# Tuning a nanobody against a bacterial cupin protein

The target was a cupin domain-containing protein from a Deltaproteobacteria bacterium: MNTTAAARAQENETPKAQLFSLKTPYMQQGRVTQLVAETPNMRIHTKINAEGGENELHTHLAEDHSFIVLEGEMTVFDEKGNQMVVKPYQGVLLPKGAYYRYLNTGDGNLVVLRIGAGVPNKPKAGEPKRIRPDGREILGGSVENKTVPPIEMPGKFFAESAG

The starting nanobody was: QVQLQESGGGLVQAGGSLRLSCAASGNTLGTYKTGWYRQAPGKEREFVAAIRSDGSASYADSVKGRFTISRDNAKNTVYLQMNSLKPEDTAVYYCASRGGLYWGQGTQVTVSS

Predicted structure:
């Protein structure tokens, strides 16, 4: 489910700070992507990968994209296959137009904070949101792992606080 | 320098069993997760099973209850015991370390009806 920050201020009032939580289910397999906050210029998600569910190589045309690793290990690849290992409390900034894919190369779940931004962070009319190097639009999910349906660990949460 | 070598594939009749092995050099399999993936002709590579450093395992639903992943740290080897094989299990089986950072060359499993 994609929920806008449900507490966003009414349109005719002063914008208000939005409190959000990173509480997100751990996964037995596949990936979860949870929207936790947004504005027209910014989206913040928690992403958690177990086995499978990574996207194929792509770029975002309207959004600078970043990952901050909170648990586990992420390896990022560019279109030439160059690798960058991102460990907990490190991040990778992917300016719009930069091609990337990533793998969960750690031993357990990969937990990342994903922040996307632009002015605005959506494409112009008629332009795709994400493309492959051949220019075709990608909708999500790794081609290699598309058949790995997400299964949550029952009752296990990242950022487990009173909830 | 990390090398993974699969073995144990072959031809087997439906209902039979095979044990695949993945031997590693250049890293210690017990320190990192190791997984098995498979690819049938004309299909995408799919997840089969993984074993983590603590010995816990995950399985794709299609193989749960029939396949068992295990590890022998002394031999630096991960195994996939495949029981009650079906023609749908026919594929090249690949060993992968660290979520797909390193791959073996694959071993063919063919299940005849």
């Amino acid at each position: 489910m994609n929920t806008t920050a449900a507490a966003r201020a009414q349109e005719n009032e002063t914008p208000k700070a939005q409190l959000f939580s990173l509480k997100t289910p751990y996964m037995q397999q596949g990936r979860v992507t949870q929207l936790v906050a947004e504005t027209p210029n910014m989206r913040i998600h928690t992403k958690i990968n177990a086995e499978g569910g990574e996207n194929e190589l792509h770029t975002h045309l309207a959004e600078d994209h970043s990952f901050i690793v909170l648990e586990g290990e992420m390896t990022v690849f560019d279109e030439k296959g160059n690798q960058m290992v991102v460990k907990p409390y490190q991040g990778v900034l992917l300016p719009k137009g930069a091609y990337y894919r990533y793998l969960n190369t750690g031993d357990g779940n990969l937990v990342v904070l994903r922040i996307g931004a632009g002015v605005p962070n959506k494409p112009k009319a008629g332009e795709p949101k994400r493309i492959r190097p051949d220019g075709r639009e990608i909708l999500g999910g790794s081609v290699e792992n598309k058949t790995v349906p997400p299964i949550e660990m029952p009752g296990k949460f990242f950022a487990e606080s009173a909830g | 320098q990390v090398q993974l070598q699969e073995s144990g594939g072959g031809l087997v009749q439906a209902g039979g069993s095979l044990r695949l092995s993945c031997a590693a050099s250049g890293n210690t399999l017990g320190t990192y997760k190791t997984g098995w993936y498979r690819q049938a002709p004309g299909k995408e590579r799919e997840f089969v099973a993984a074993i983590r450093s603590d010995g816990s395992a995950s399985y794709a639903d299609s193989v749960k209850g029939r396949f068992t992943i295990s590890r022998d740290n002394a031999k630096n080897t991960v195994y996939l015991q495949m029981n009650s094989l079906k023609p749908e299990d026919t594929a090249v089986y690949y060993c992968a370390s660290r979520g797909g950072l390193y791959w073996g060359q694959g071993t063919q499993v063919t299940v005849s009806s």

The site consisted mostly of target loops, including Gln28–Gln29, Glu51, Glu73, Thr105–Gly108 and Val148, with Phe77 and Asn104 on strands. Numbering runs sequentially along each chain, not by an antibody scheme. All structures and binding outcomes here are computed predictions, and none came from an experiment.

## The CDRs and the acidic loops

Round 1 tried R52K/R98E. In the nanobody, Arg52 of CDR2 rested against target Asp107, while Arg98 of CDR3 formed a salt bridge with target Glu73 and lay against Thr105. Predicted affinity was much lower, and no reliable pose emerged. Placing a carboxylate opposite Glu73 probably caused repulsion, though the two mutations were not separated.

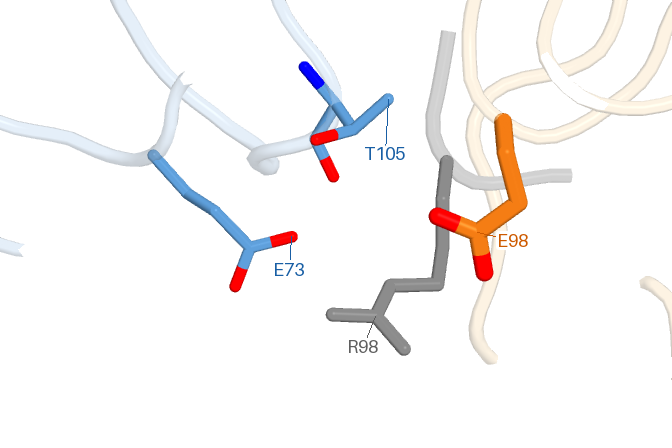
R98E is shown near target Glu73 and Thr105, with the old side chain gray, the new one orange and target residues blue. Throughout, dashed lines are the polar contacts of just the one model drawn; some don't hold up in repeat predictions, and the text doesn't count them.

Round 2 went back to the start for Y32G/R52I/D54E/S58M. Alongside Arg52, the binder's Tyr32 and Asp54 grazed target Asp107, and its Ser58 just reached target Gln28. The set was predicted to diminish binding sharply, leaving the complex poorly defined. Removing a positive charge beside an aspartate may have contributed.

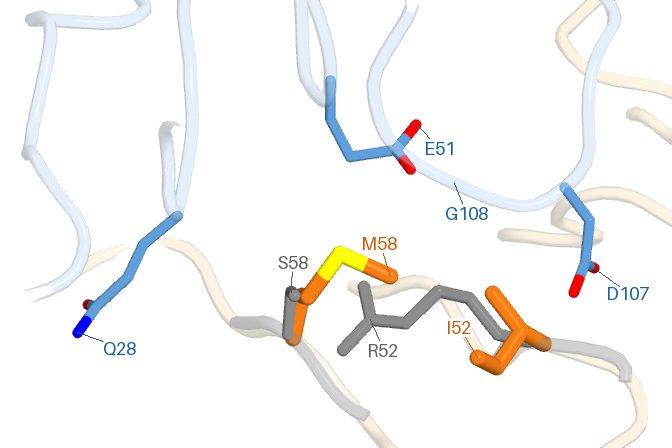
S58M and R52I are overlaid on the earlier pose, near target Gln28, Glu51 and Asp107.

Round 3 introduced T31S/K33R/T34V/S58A. Lys33 in CDR1 had a salt bridge to target Glu51, a hydrogen bond to the Gly106 backbone, and another from its own backbone to Asp107. Binder Thr31 and Ser58 brushed target Asp107 and Gln28, respectively, and Thr34 had no consistent partner. Predicted affinity was much higher, and this became the current lead.

Arg33 kept the lysine's polar interactions and added a hydrogen bond to the backbone of target Asn104. Elsewhere, framework Tyr37 settled against target Glu51, and Arg98 bonded to the target's Thr105 backbone. Arginine's broad guanidinium group can serve several acceptors at once, making K33R a plausible contributor. The other new residues touched little or nothing, but their share of the gain remained unknown.

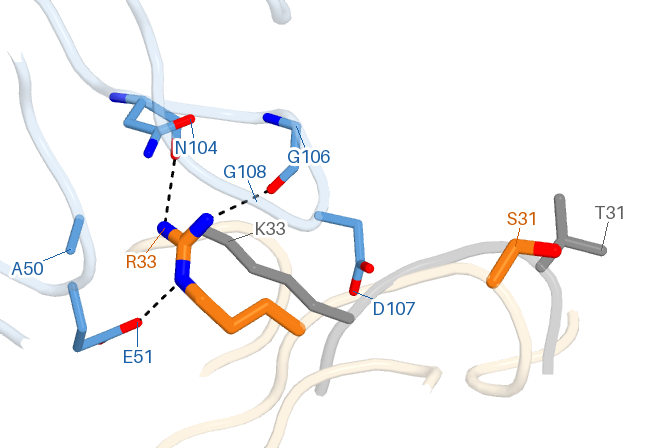
K33R and T31S appear with target residues including Glu51, Asn104, Gly106 and Asp107.

In round 4, Y32I/A57L replaced a CDR1 tyrosine that skimmed target Thr105 and Asp107 and a CDR2 alanine with no lasting contact. Predicted affinity was lower than the current lead's. Ile32 brushed only Asp107, and packing was lost between binder Tyr37 and target Glu51, and between binder Leu101 and target Phe77. Those remote losses suggested a change in how the nanobody sat.

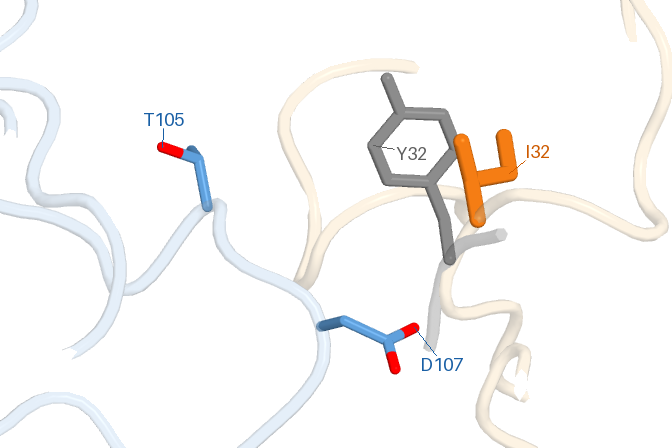
Y32I is shown beside target Thr105 and Asp107.

Round 5 combined R33S/R52Y/A58D/G99K. Arg33 held the polar network just described. The other contacts were light: Arg52 around target Asp107, Ala58 at target Gln28 and Gln29, and Gly99 near target Glu51 and Asn104. These mutations were predicted to diminish binding greatly, and the nanobody could not be placed with confidence. Serine was probably too short to replace Arg33, whatever the others did.

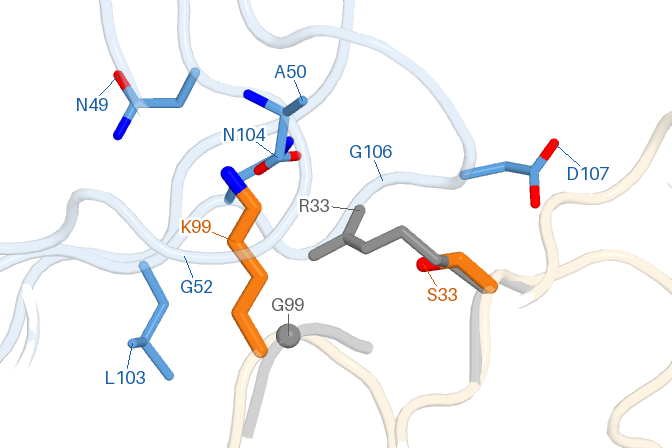
R33S and G99K are superimposed on the earlier pose, near target Leu103, Asn104, Gly106 and Asp107.

Round 6 tested R98Y alone, replacing the CDR3 arginine that engaged target Glu73 and Thr105. Much lower predicted affinity followed, with no dependable pose. Tyrosine can pack and donate a hydrogen bond but cannot form a salt bridge, so the positive charge probably mattered.

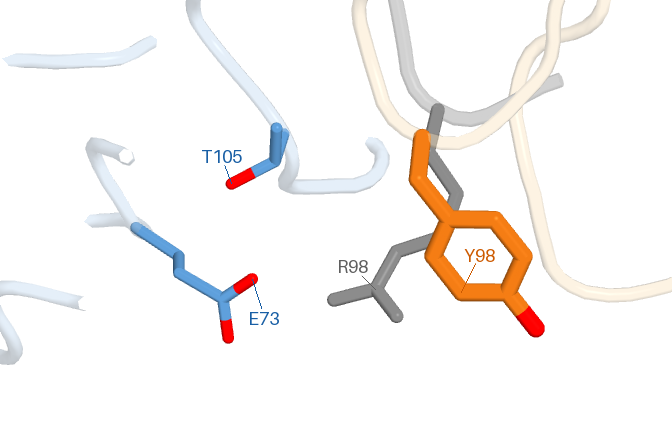
R98Y is drawn with target Glu73 and Thr105.

Round 7 made S31R/A50V/R52M/L101S. Binder Ala50 lay against target Glu51, Leu101 covered target Phe77 and Thr105, and Ser31 and Arg52 both grazed target Asp107. Predicted affinity was far lower, and no clear binding mode remained. Taking leucine off an aromatic ring could have cost hydrophobic packing, among other possible causes.

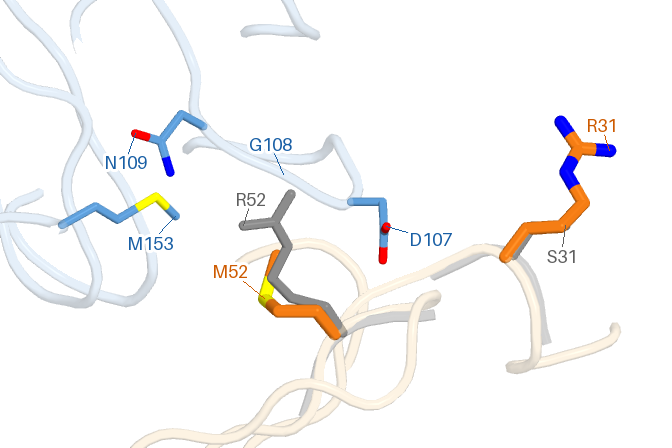
R52M and S31R are overlaid on the earlier pose beside target Asp107, Gly108, Asn109 and Met153.

## In and around the polar contacts

Round 8 tried D54S at a CDR2 position with no persistent target contact. It was predicted to diminish binding. Ser54 made a glancing contact with target Asp107, which did not explain the decline.

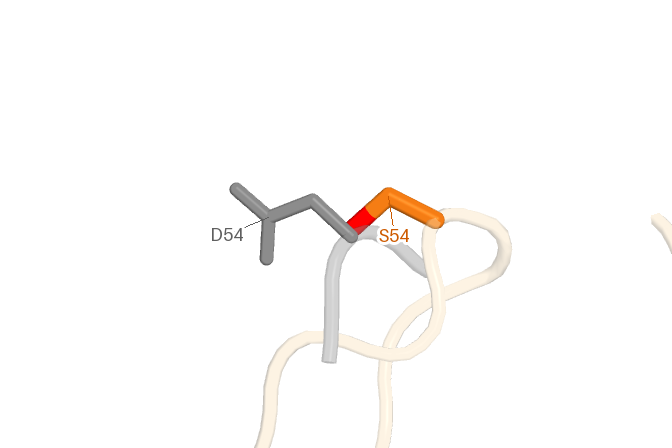
D54S is shown with no target residue near enough to draw.

Round 9's G35N added a side chain at the end of CDR1, where glycine had no regular contact with the target. Predicted affinity came out much lower. Asn35 brushed target Glu51 and Glu144, and the pose shifted. Binder Arg33 and Arg52 found backbone hydrogen bonds at target Ala50 and Gln28, respectively, but Arg33 lost its Glu51 salt bridge and Gly106 bond, and Tyr37 lost a hydrogen bond to Glu51. The original arrangement may have left no room for asparagine.

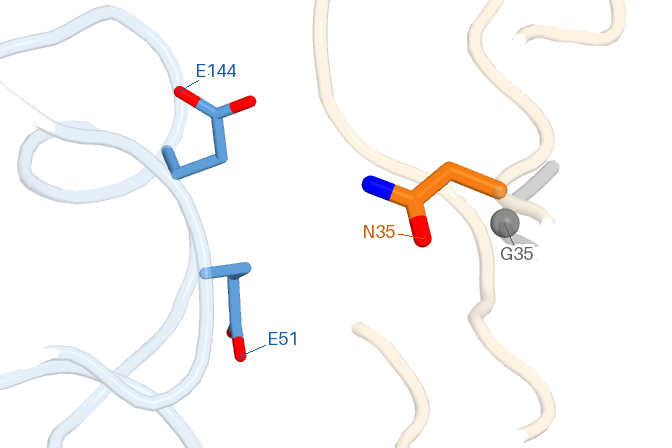
G35N appears with target Glu51 and Glu144.

Y59R/R98E, in round 10, changed a CDR2 tyrosine that just reached target Gln29 and the arginine paired with target Glu73. The pair was predicted to diminish binding severely and gave no trustworthy pose. As in round 1, charge reversal opposite Glu73 was the likely suspect, though it was not isolated.

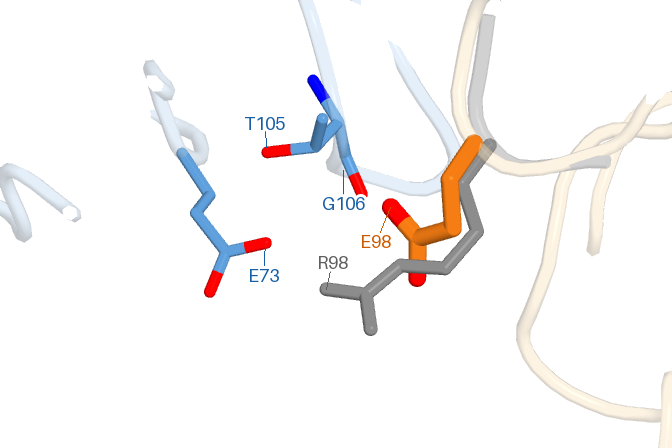
R98E is placed on the earlier pose, near target Glu73, Thr105 and Gly106.

Round 11 altered CDR1 with Y32N/R33S. Tyr32 only skimmed the target, whereas Arg33 linked its Glu51 to the Asn104–Asp107 stretch. Predicted affinity was far lower, without a well-defined complex. Losing arginine's reach and charge seemed the simplest explanation, although removing the tyrosine could also have hurt.

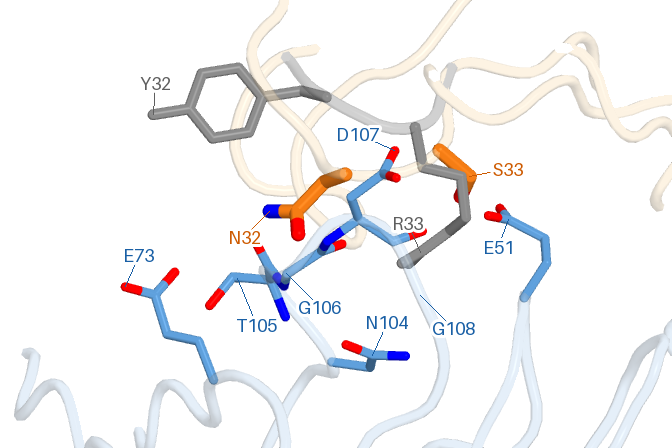
R33S and Y32N are overlaid on the earlier pose, near target Glu51, Glu73 and Asn104–Gly108.

Round 12 made the conservative CDR2 mutation S56T, at a serine that did not consistently touch the target. Predicted affinity was higher, and the variant became the current lead. Thr56 found no stable partner either, so the contacts offered no explanation.

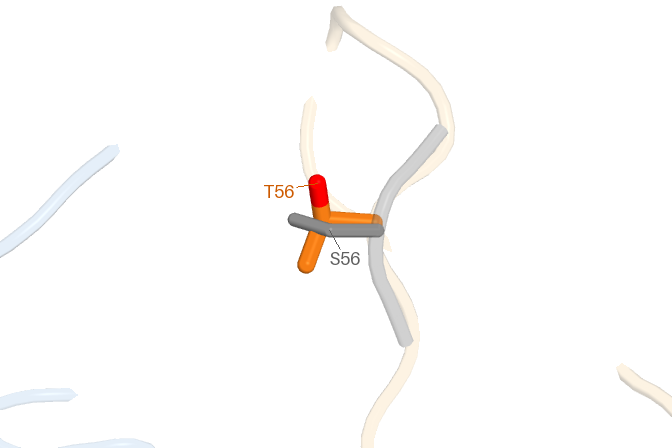
S56T is shown without target residues, none being close enough.

Round 13 tried G99Y in CDR3, where glycine lightly touched target Glu51, Glu54, Leu103 and Asn104. The mutation was predicted to diminish binding strongly, and no convincing pose was found. With the target already so close to a glycine, an aromatic ring probably could not fit.

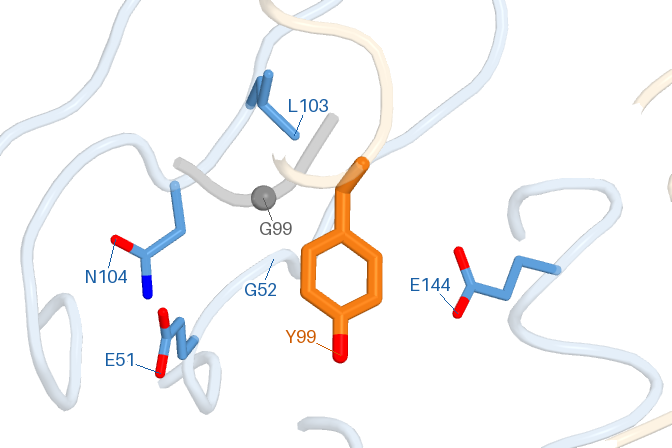
G99Y is drawn among target Glu51, Gly52, Leu103, Asn104 and Glu144.

## CDR1 and CDR2 opposite target Asp107 and Gln28

Round 14 brought in S31M/R52L/S53A/A58L. Binder Ser53 hydrogen-bonded to target Asp107 through both backbone and side chain. Ser31 and Arg52 grazed that same aspartate, and Ala58 brushed target Gln28 and Gln29. Predicted affinity was much lower, with the nanobody's placement uncertain. Surrounding a carboxylate with nonpolar groups likely deprived it of hydrogen-bond partners.

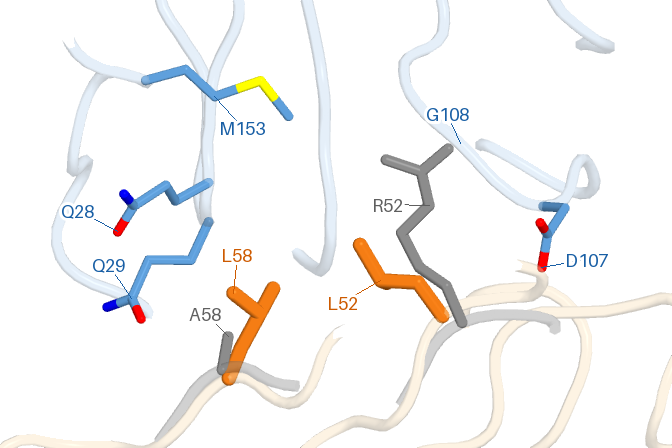
A58L and R52L are superimposed on the earlier pose, near target Gln28, Gln29, Asp107 and Met153.

Round 15 tested A50Y/Y59G in CDR2. Binder Ala50 sat against target Glu51, and Tyr59 made marginal contact with target Gln29. The pair was predicted to boost binding and was carried forward as the current lead.

Tyr50 still lay against Glu51 and also hydrogen-bonded to the backbone of target Gln28, while Gly59 stayed near Gln29. Binder Arg52 gained a salt bridge to target Asp107, and Arg33 gained packing and a further hydrogen bond with target Asn104. Meanwhile, binder Arg33, Tyr37 and Phe47 stopped packing against Glu51. The new ring may have taken over that surface while its hydroxyl reached a second loop, but Y59G could also have helped.

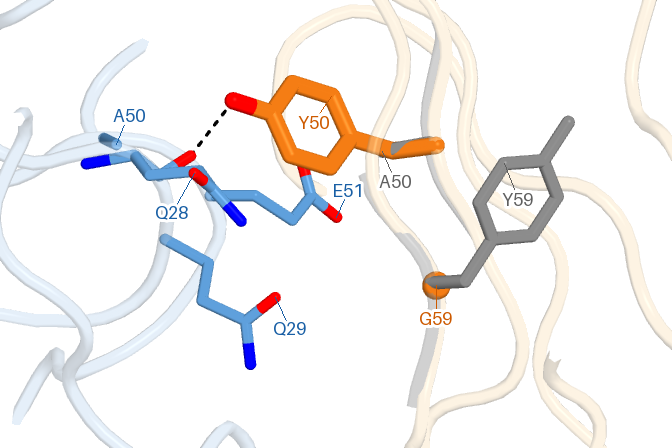
A50Y and Y59G appear with target Gln28, Gln29, Ala50 and Glu51.

In round 16, S31Y enlarged a CDR1 residue that only grazed target Asp107. Predicted affinity was much lower than for the current lead. Tyr31 kept that faint contact, but Arg33 no longer packed against target Asn104. The added bulk may have disturbed CDR1, though the contacts explained little of so large a drop.

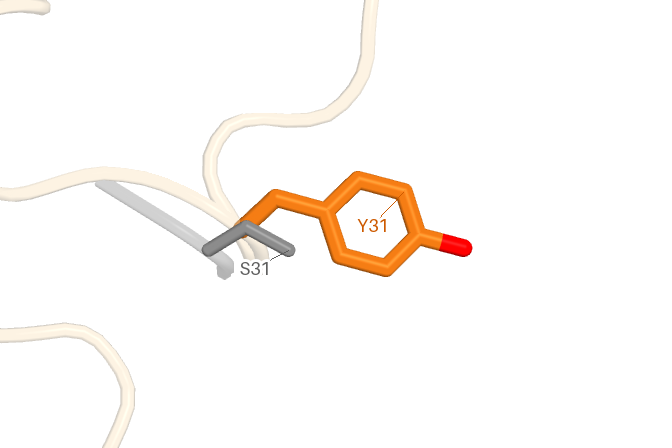
S31Y is shown with no target residue within drawing range.

Round 17 applied R33Y/S53T to the arginine spanning target Glu51 and Asn104 and the serine bonded to target Asp107. Together they were predicted to diminish binding greatly, and no reliable complex resulted. Tyrosine presumably could not reproduce arginine's charged network. Threonine retained a hydroxyl, but its own effect was unresolved.

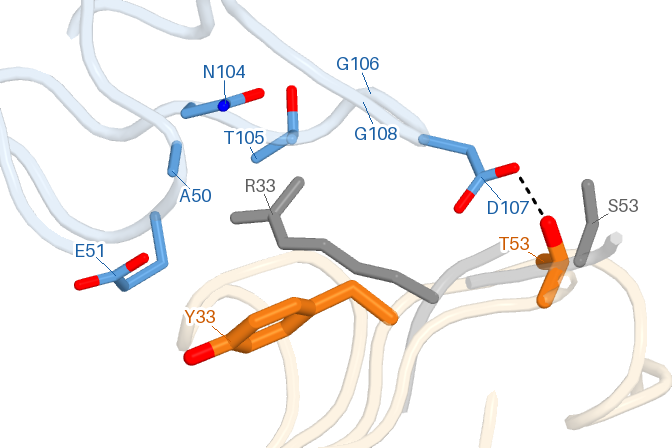
R33Y and S53T are drawn with target Ala50, Glu51 and Asn104–Gly108.

Round 18 tried S31N/S53A, changing two serines that faced target Asp107, the first loosely and the second through hydrogen bonds. The result was far lower predicted affinity. Asn31 still grazed Asp107, and Ala53 kept only the backbone bond. Arg33 regained packing against target Glu51 but lost that salt bridge and some of its hold on Asn104, while Tyr37 picked up target Glu144. The missing hydroxyl may have loosened the wider network, although S31N could have shared the blame.

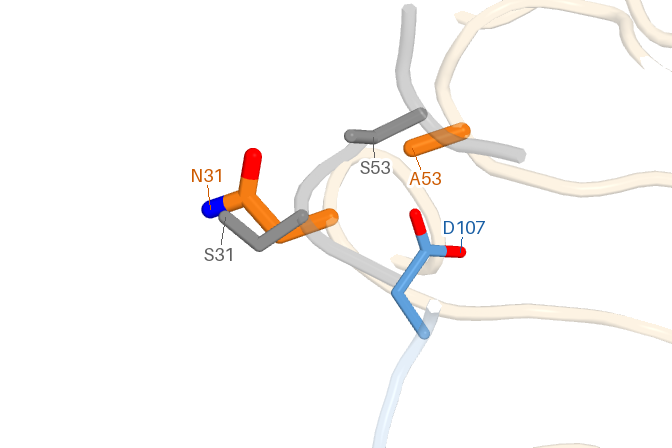
S53A and S31N are shown beside target Asp107.

## The whole interface

The best design was the round 15 lead, carrying T31S/K33R/T34V/A50Y/S56T/S58A/Y59G. Its modelled interface was confident, and its predicted affinity was much higher than the starting nanobody's.

Its sequence was: QVQLQESGGGLVQAGGSLRLSCAASGNTLGSYRVGWYRQAPGKEREFVAYIRSDGTAAGADSVKGRFTISRDNAKNTVYLQMNSLKPEDTAVYYCASRGGLYWGQGTQVTVSS

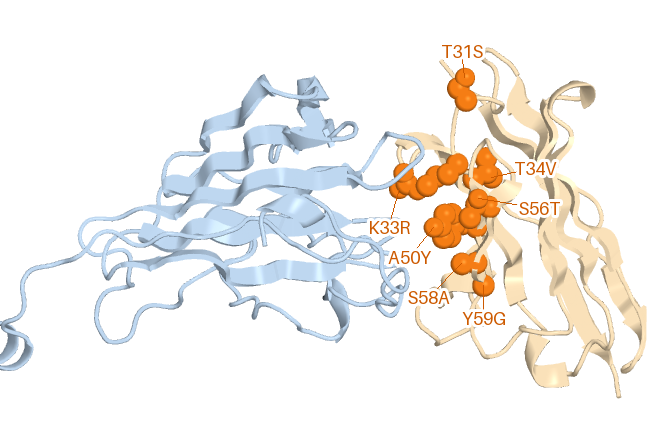
The final complex is shown with the target pale blue, the binder pale orange and side chains that differ from the start as orange spheres.

The predictions favored a binder that met the target's carboxylates and loop backbone with positive charges and hydrogen-bond donors. That meant arginine at binder position 33 for target Glu51, Asn104 and Gly106, arginine at 98 for target Glu73 and Thr105, and Arg52 with the small hydroxyl of Ser53 for target Asp107. Of these, only position 98 was mutated alone.

Around that polar core, the preferred model placed binder Tyr50 between target Glu51 and Gln28, with Ala58 also against Gln28. Leu101 supplied a hydrophobic side chain for target Phe77. The framework aromatics Tyr37 and Phe47 covered target Val148, and Tyr37 also bonded to Glu51. Threonine was favored over serine at binder position 56, for no evident reason.

The predictions argued against an acid opposite target Glu73, nonpolar replacements around target Asp107, and extra bulk at binder Ser31, Gly35 or Gly99. Those small residues made little or no contact, yet enlarging each one alone was predicted to diminish binding sharply.